The target is an archaeal intracellular proteinase inhibitor BsuPI domain-containing protein.

Target sequence: MQDEDMEKILKLEIKSLKMGDFTLNLEIQVSNMGDIDLRLKLIDNTLATLKMMNFHGEHMFEHPIKVGSSEIYIRAGKSYVLNCKVKLPPLGSGIYYIYLASSFLLDIFPKFVYLESTLKKVIL

Starting minibinder: MKVEEDVEYKIISEEEFEKLAKKYGFLYQDGNLNFQFQDDDGRRLLAVKIRNTVKPLYRLYFLD

None of these binders has been made or tested, and every structure and binding effect is a prediction.

The first trial, p.Val48Met, is predicted to be beneficial. In the binder's fourth strand, valine only grazes the target's Glu116, whereas methionine packs against target Tyr99 and Leu119. Its longer, flexible side chain probably reaches a hydrophobic surface that valine cannot. This becomes the best design so far.

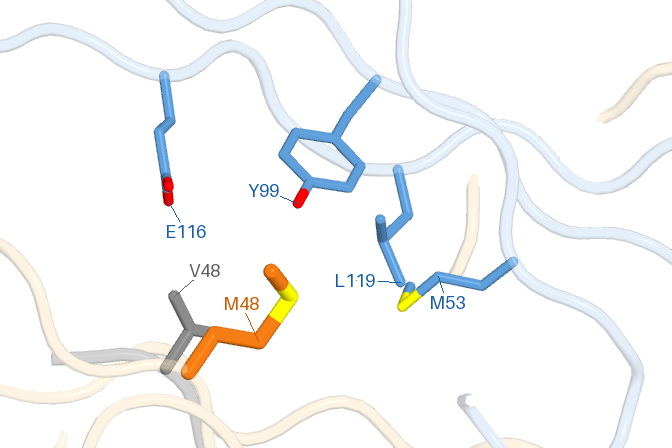
Binder p.Val48Met beside target Met53, Tyr99, Glu116 and Leu119, with the old side chain gray, the new one orange and target residues blue. Only one of the repeated predictions is pictured each time, with dashes for its possible hydrogen bonds; the discussion ignores those that don't recur across predictions.

In trial 2, p.Val3Glu + p.Tyr28Asn is predicted to be neutral and is not kept. In the binder's N-terminal loop, Glu3 retains the backbone hydrogen bond to target Ile123 and adds packing there. In the second strand, Asn28 gives up tyrosine's contact with target Glu58 and merely brushes His56. The effects may cancel, or both may be small.

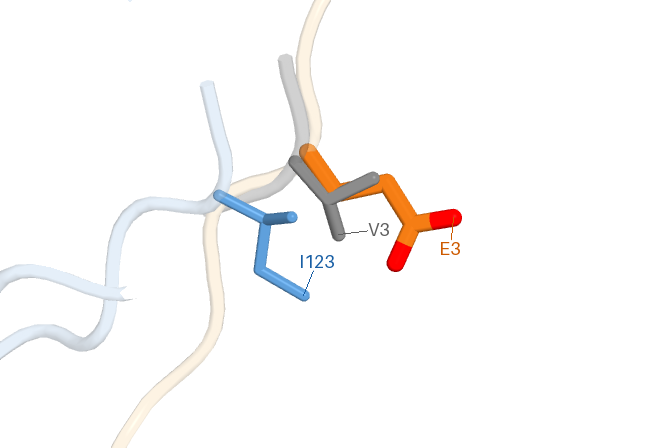
Binder p.Val3Glu with target Ile123.

Trial 3, p.Asn52Val, comes out behind in the prediction and is dropped. This loop asparagine hydrogen-bonds to the backbone of target Phe112 and Tyr114 and packs against Val113 and Tyr114. Valine, which has no polar side-chain group, makes no lasting contact, and neighboring binder Arg51 also loses target Tyr114. Asparagine appears to anchor the loop.

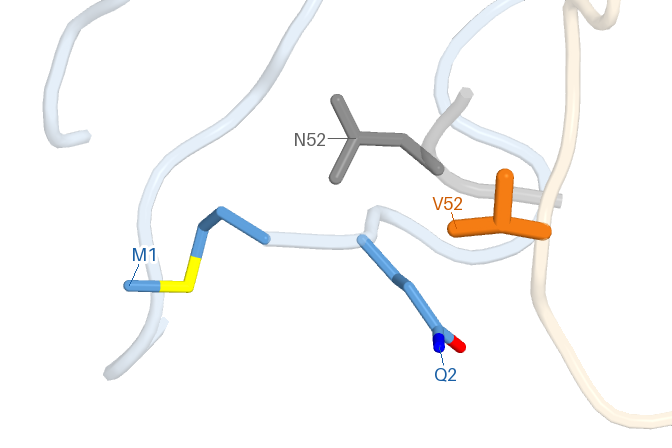
Binder p.Asn52Val with target Met1 and Gln2, the old binder superimposed on the new pose.

The prediction for trial 4, p.Met1Asp + p.Leu46Phe, is deleterious, so neither is retained. Phe46, in the fourth strand, packs against target Met53 and Leu119, which leucine hardly reaches. At the binder's N-terminus, however, Asp1 loses methionine's faint contact with target Ile123 and Leu124, and binder Lys2 leaves target Met19 and Leu124. A loosened terminus may outweigh the added packing.

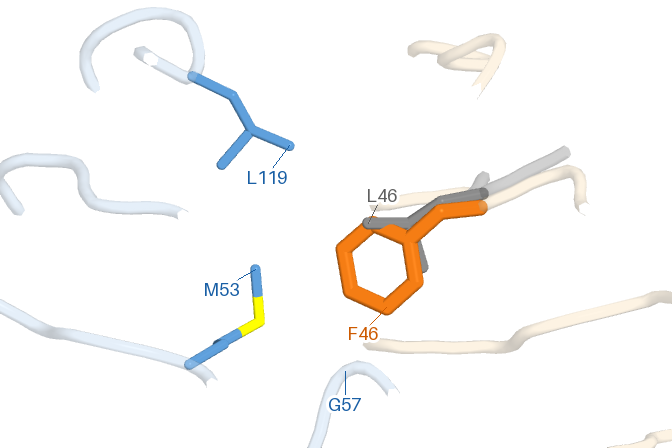
Binder p.Leu46Phe with target Met53, Gly57 and Leu119.

Trial 5, p.Val7Ile + p.Tyr61Arg, falls far behind in the prediction and is discarded. Binder Val7, in the N-terminal loop, normally nestles among target Tyr97, Leu119, Lys120 and Lys121. Binder Tyr61, in the fifth strand, packs on target Thr118 and Leu119, and both binder residues hydrogen-bond to the Leu119 backbone. The variant cannot be placed reliably on the target; crowding by isoleucine or loss of the aromatic ring could be responsible.

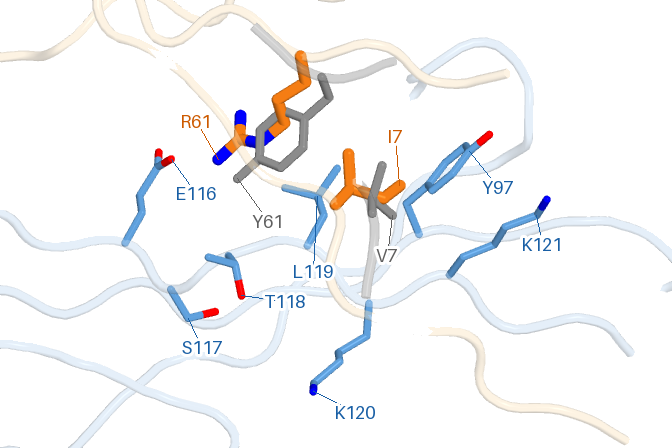
Binder p.Val7Ile + p.Tyr61Arg with target Tyr97 and Glu116 through Lys121.

Trial 6 combines p.Arg59Leu + p.Leu63Met, which is predicted to be strongly deleterious and is set aside. Binder Arg59, in the fifth strand, forms a salt bridge with target Glu7, and Leu63, in the C-terminal loop, rests on target Tyr97. No dependable binding mode emerges for the variant. Losing the charge pair is a plausible cause, although methionine may contribute.

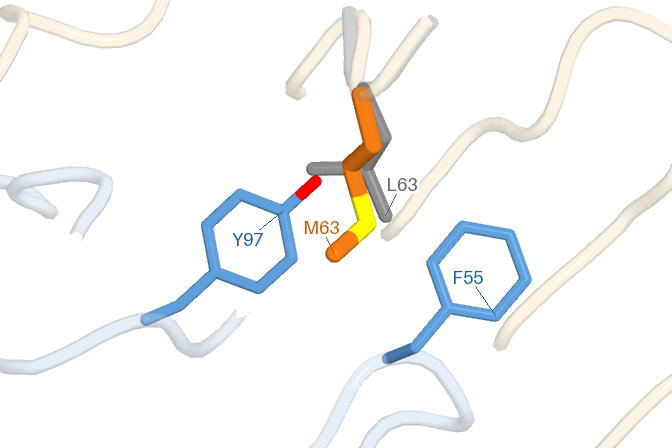
Binder p.Leu63Met with target Phe55 and Tyr97.

With p.Val7Glu + p.Asn52Thr, trial 7 comes out far behind in the prediction and is not carried forward. The modelled placement is uncertain. Glutamate brings a charge to valine's largely hydrophobic site by target Tyr97 and Leu119, while threonine may be too short to reproduce asparagine's bonds to the backbone of target Phe112 and Tyr114.

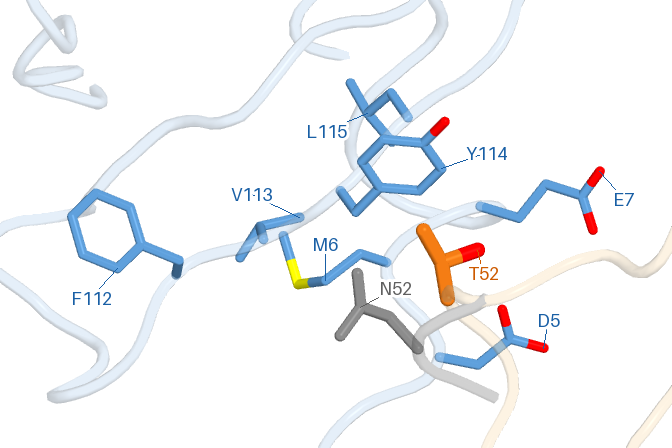
Binder p.Asn52Thr with target Asp5 through Glu7 and Phe112 through Leu115.

In trial 8, p.Val54Arg + p.Tyr61Leu is predicted to be highly deleterious and is rejected. Again, the complex has no trustworthy model. Arginine replaces a loop valine that touches target Glu4, and leucine lacks the ring and hydroxyl that tyrosine offers at target Thr118 and Leu119. Both replacements of binder Tyr61 accompany large losses, which suggests that it matters, though neither was tried alone.

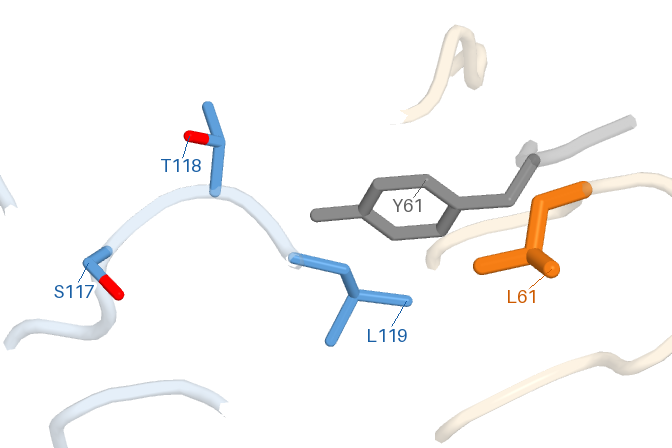
Binder p.Tyr61Leu with target Ser117, Thr118 and Leu119.

Trial 9, p.Asp6Leu + p.Arg51Thr, comes out behind in the prediction and is left out. Both are loop positions. Thr51 keeps the packing on target Tyr114 and adds a hydrogen bond to its backbone. Leu6 still touches target Lys120 but cannot form aspartate's salt bridge, and binder Val3 loses its backbone bond to target Ile123. The cost may therefore lie in the N-terminal loop.

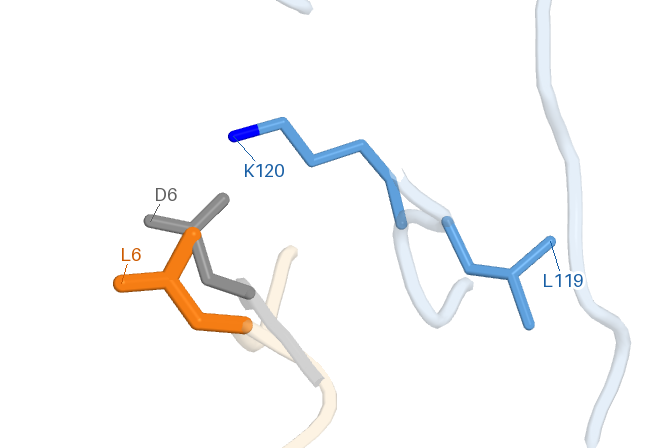
Binder p.Asp6Leu with target Leu119 and Lys120.

The substitution in trial 10, p.Val3Ala, is predicted to be neutral and is not adopted. Alanine preserves the backbone hydrogen bond to target Ile123 and packs against that residue, while binder Met1 picks up nearby contacts. As with glutamate earlier, the main chain seems to do the work here.

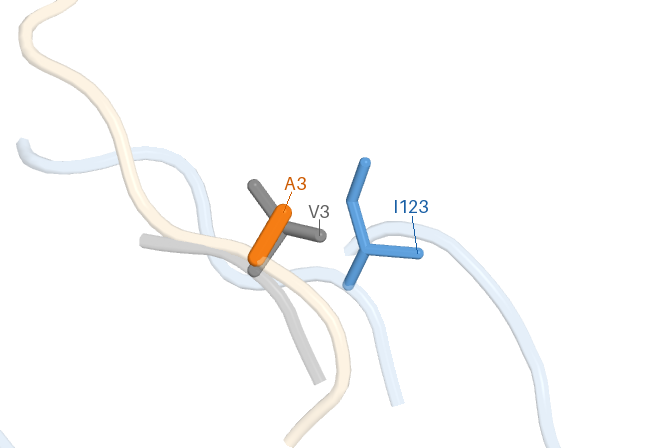
Binder p.Val3Ala with target Ile123.

Trial 11, p.Glu5Gln, comes out level in the prediction, leaving the best design so far unchanged. Both versions of this loop residue pack on target Lys121 and pair with its backbone, and glutamine adds a hydrogen bond to the lysine. A negative charge appears unnecessary at this position.

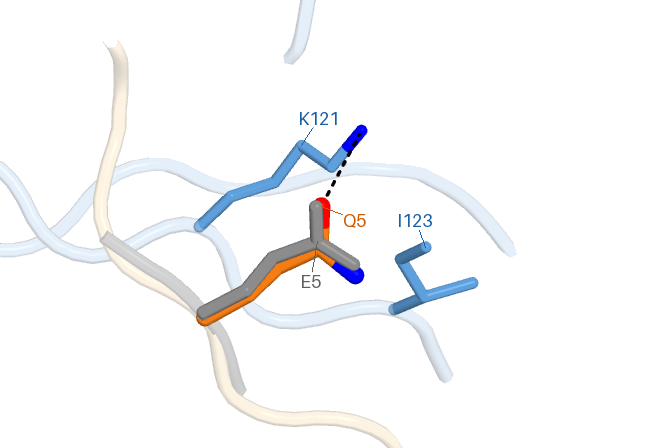
Binder p.Glu5Gln with target Lys121 and Ile123.

For trial 12, p.Leu63Tyr + p.Asp64Ala, the predicted effect is strongly deleterious, and the pair is discarded. In the C-terminal loop, Tyr63 packs on target Tyr97 as leucine does, and Ala64 settles against target Phe55, which aspartate only skims. Binder Tyr61 loses its packing on target Thr118, but the contacts do not readily explain so large a drop.

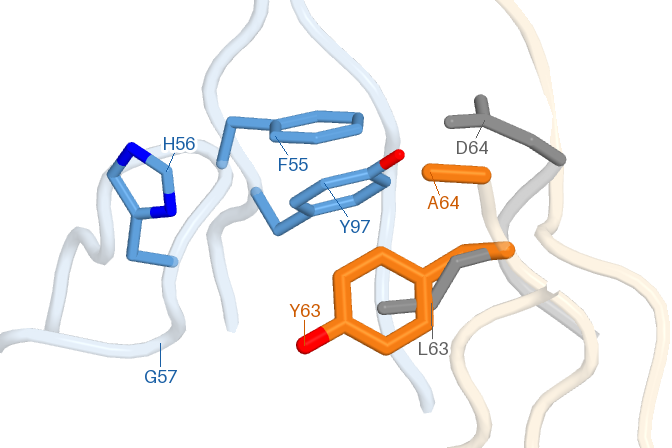
Binder p.Leu63Tyr + p.Asp64Ala with target Phe55, His56, Gly57 and Tyr97.

Trial 13, p.Asn34Arg + p.Gln36Leu, comes out ahead in the prediction. In the third strand, Asn34 scarcely reaches target His59, whereas arginine packs on target Met53 and His59 and hydrogen-bonds to His59 and the Gly57 backbone. Leu36 surrenders glutamine's bond to the backbone of target His56 and only brushes that residue. Arginine's reach and hydrogen-bond donors seem well suited to this target loop, though this trial cannot apportion the credit. Both substitutions join Met48 in the best design so far.

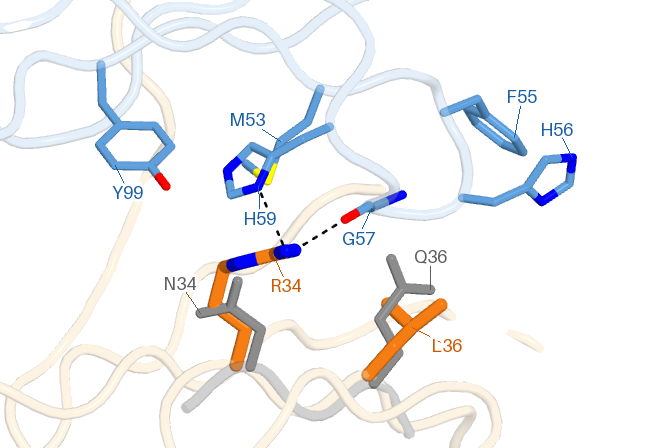
Binder p.Asn34Arg + p.Gln36Leu with target Met53, Phe55, His56, Gly57, His59 and Tyr99.

In trial 14, p.Val3Ile + p.Met48Val is predicted to be deleterious and is not kept. Ile3 loses the backbone bond to target Ile123, and Val48 forfeits the packing on target Tyr99 and Leu119. Binder Arg34 shifts from target Met53 and Gly57 toward Tyr99 and Glu116. The result agrees with methionine's advantage in the first trial, although isoleucine may add to the loss.

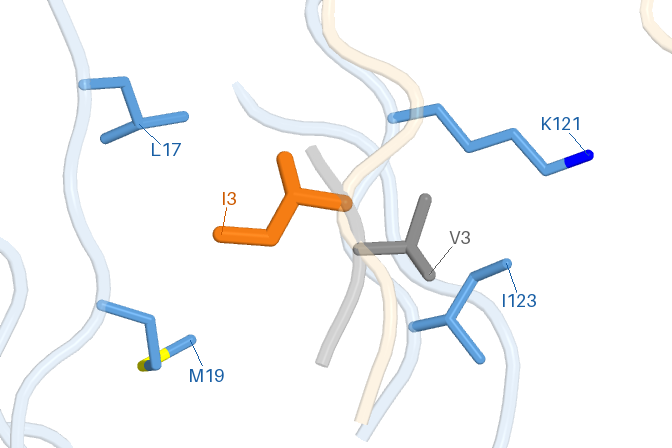
Binder p.Val3Ile with target Leu17, Met19, Lys121 and Ile123.

Trial 15, p.Val7Phe + p.Arg59Ala, lands far behind in the prediction and is dropped. Ala59 abandons the salt bridge with target Glu7. Phe7 still packs on target Tyr97, Leu119 and Lys121, but loses Lys120 and the backbone bond to Leu119. Binder Glu4 takes over from Glu5 in pairing with target Lys121, suggesting that the bulky ring pushes the loop out of register. Either substitution could account for the decline.

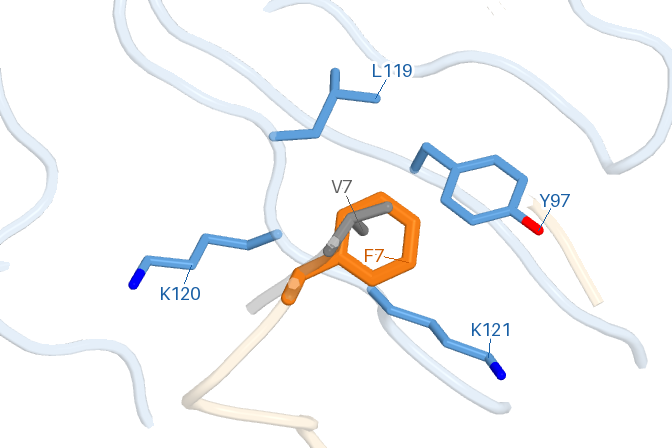
Binder p.Val7Phe with target Tyr97, Leu119, Lys120 and Lys121.

Trial 16, p.Tyr28Arg + p.Asp30Tyr, is predicted to be beneficial. In the second strand, Arg28 gives up tyrosine's packing on target Gly57 and Glu58 and only grazes His56. Tyr30, replacing an aspartate that hardly touches target His59, lies against target His56, Gly57 and Glu58 and hydrogen-bonds to the His56 backbone. The ring may cover this loop better from its new position, but the two substitutions are not separated. Both enter the best design so far.

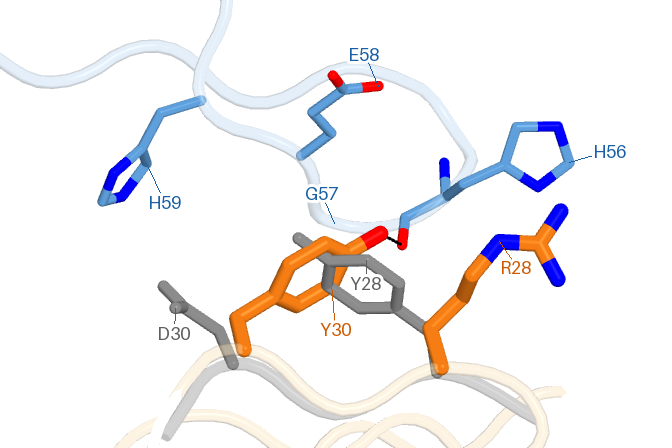
Binder p.Asp30Tyr + p.Tyr28Arg with target His56, Gly57, Glu58 and His59.

The prediction for trial 17, p.Thr53Ser + p.Val54Ser, is neutral, and neither is adopted. Binder position 53 has no persistent target contact with either residue, and Ser54 loses valine's packing on target Asp3. That contact appears dispensable.

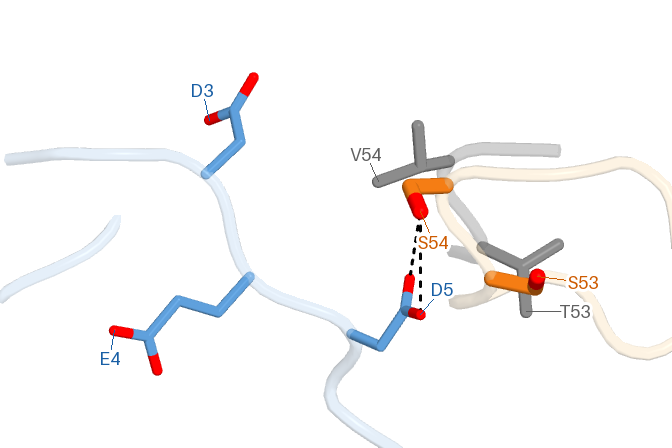
Binder p.Val54Ser + p.Thr53Ser with target Asp3, Glu4 and Asp5.

In trial 18, p.Arg34Gln comes out far behind in the prediction, so arginine stays. The shorter, uncharged glutamine loses the hydrogen bonds to target Gly57 and His59 and only skims the surface. Binder Tyr30 also loses its bond to target His56 and its packing on Gly57 and Glu58. This single substitution isolates the importance of Arg34, which may also hold the target loop in place for Tyr30.

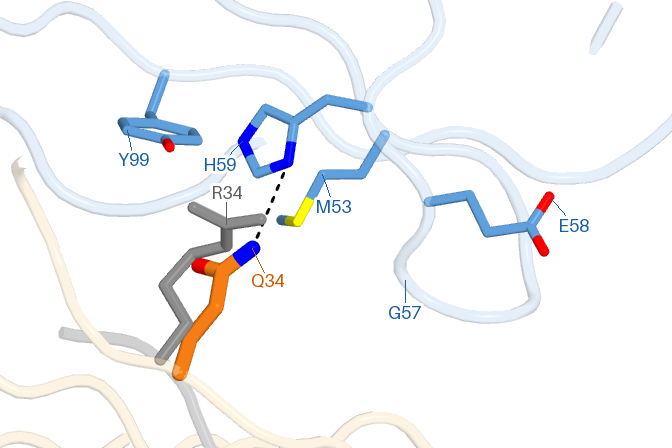
Binder p.Arg34Gln with target Met53, Gly57, Glu58, His59 and Tyr99.

Trial 19, p.Thr53Ser, is predicted to be neutral and is not retained. Neither side chain engages the target steadily at this loop position, so removing a methyl group presumably costs little.

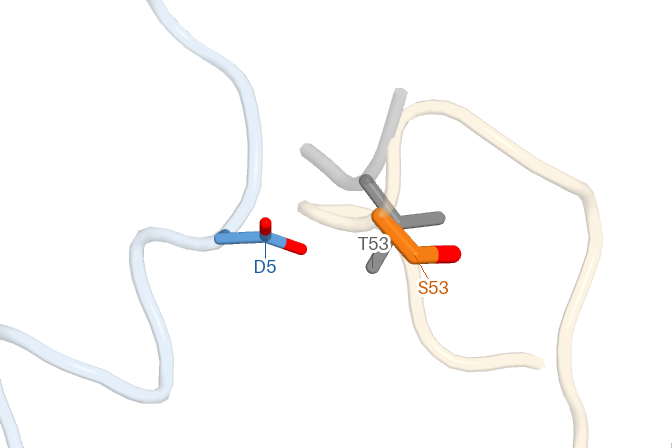
Binder p.Thr53Ser with target Asp5.

The best design overall is that of trial 16, carrying p.Tyr28Arg + p.Asp30Tyr + p.Asn34Arg + p.Gln36Leu + p.Val48Met. It comes out far ahead of the starting binder in the prediction, with a confidently modelled interface.

Final sequence: MKVEEDVEYKIISEEEFEKLAKKYGFLRQYGNLRFLFQDDDGRRLLAMKIRNTVKPLYRLYFLD

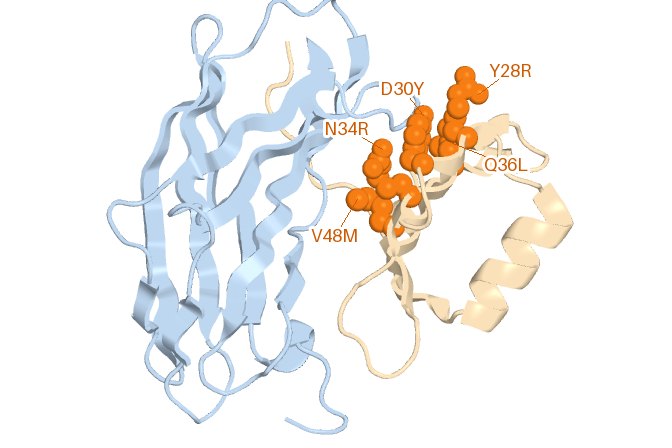
The final complex, with the target pale blue, the binder pale orange and side chains that differ from the start as orange spheres.

Against this target, the predictions favor a long hydrophobic side chain at binder position 48 to reach target Tyr99 and Leu119, arginine at 34 to hydrogen-bond with target Gly57 and His59, and asparagine at 52 to grip the backbone of target Phe112 and Tyr114. Single substitutions support each of these. Evidence from paired substitutions also favors tyrosine at 30 against the target's His56 loop, compact valine at 7 and tyrosine at 61 around target Leu119, and leucine at 63 on target Tyr97, with binder Asp6 and Arg59 complementing target Lys120 and Glu7.

The predictions disfavor shortening binder Arg34 or Met48, removing the amide at 52, and probably adding bulk or charge at 7, breaking those salt bridges or disturbing the N-terminal backbone pairing. Binder positions 5, 53 and 54 tolerate the small polar replacements tried, and position 3 appears accommodating as long as its backbone bond to target Ile123 survives.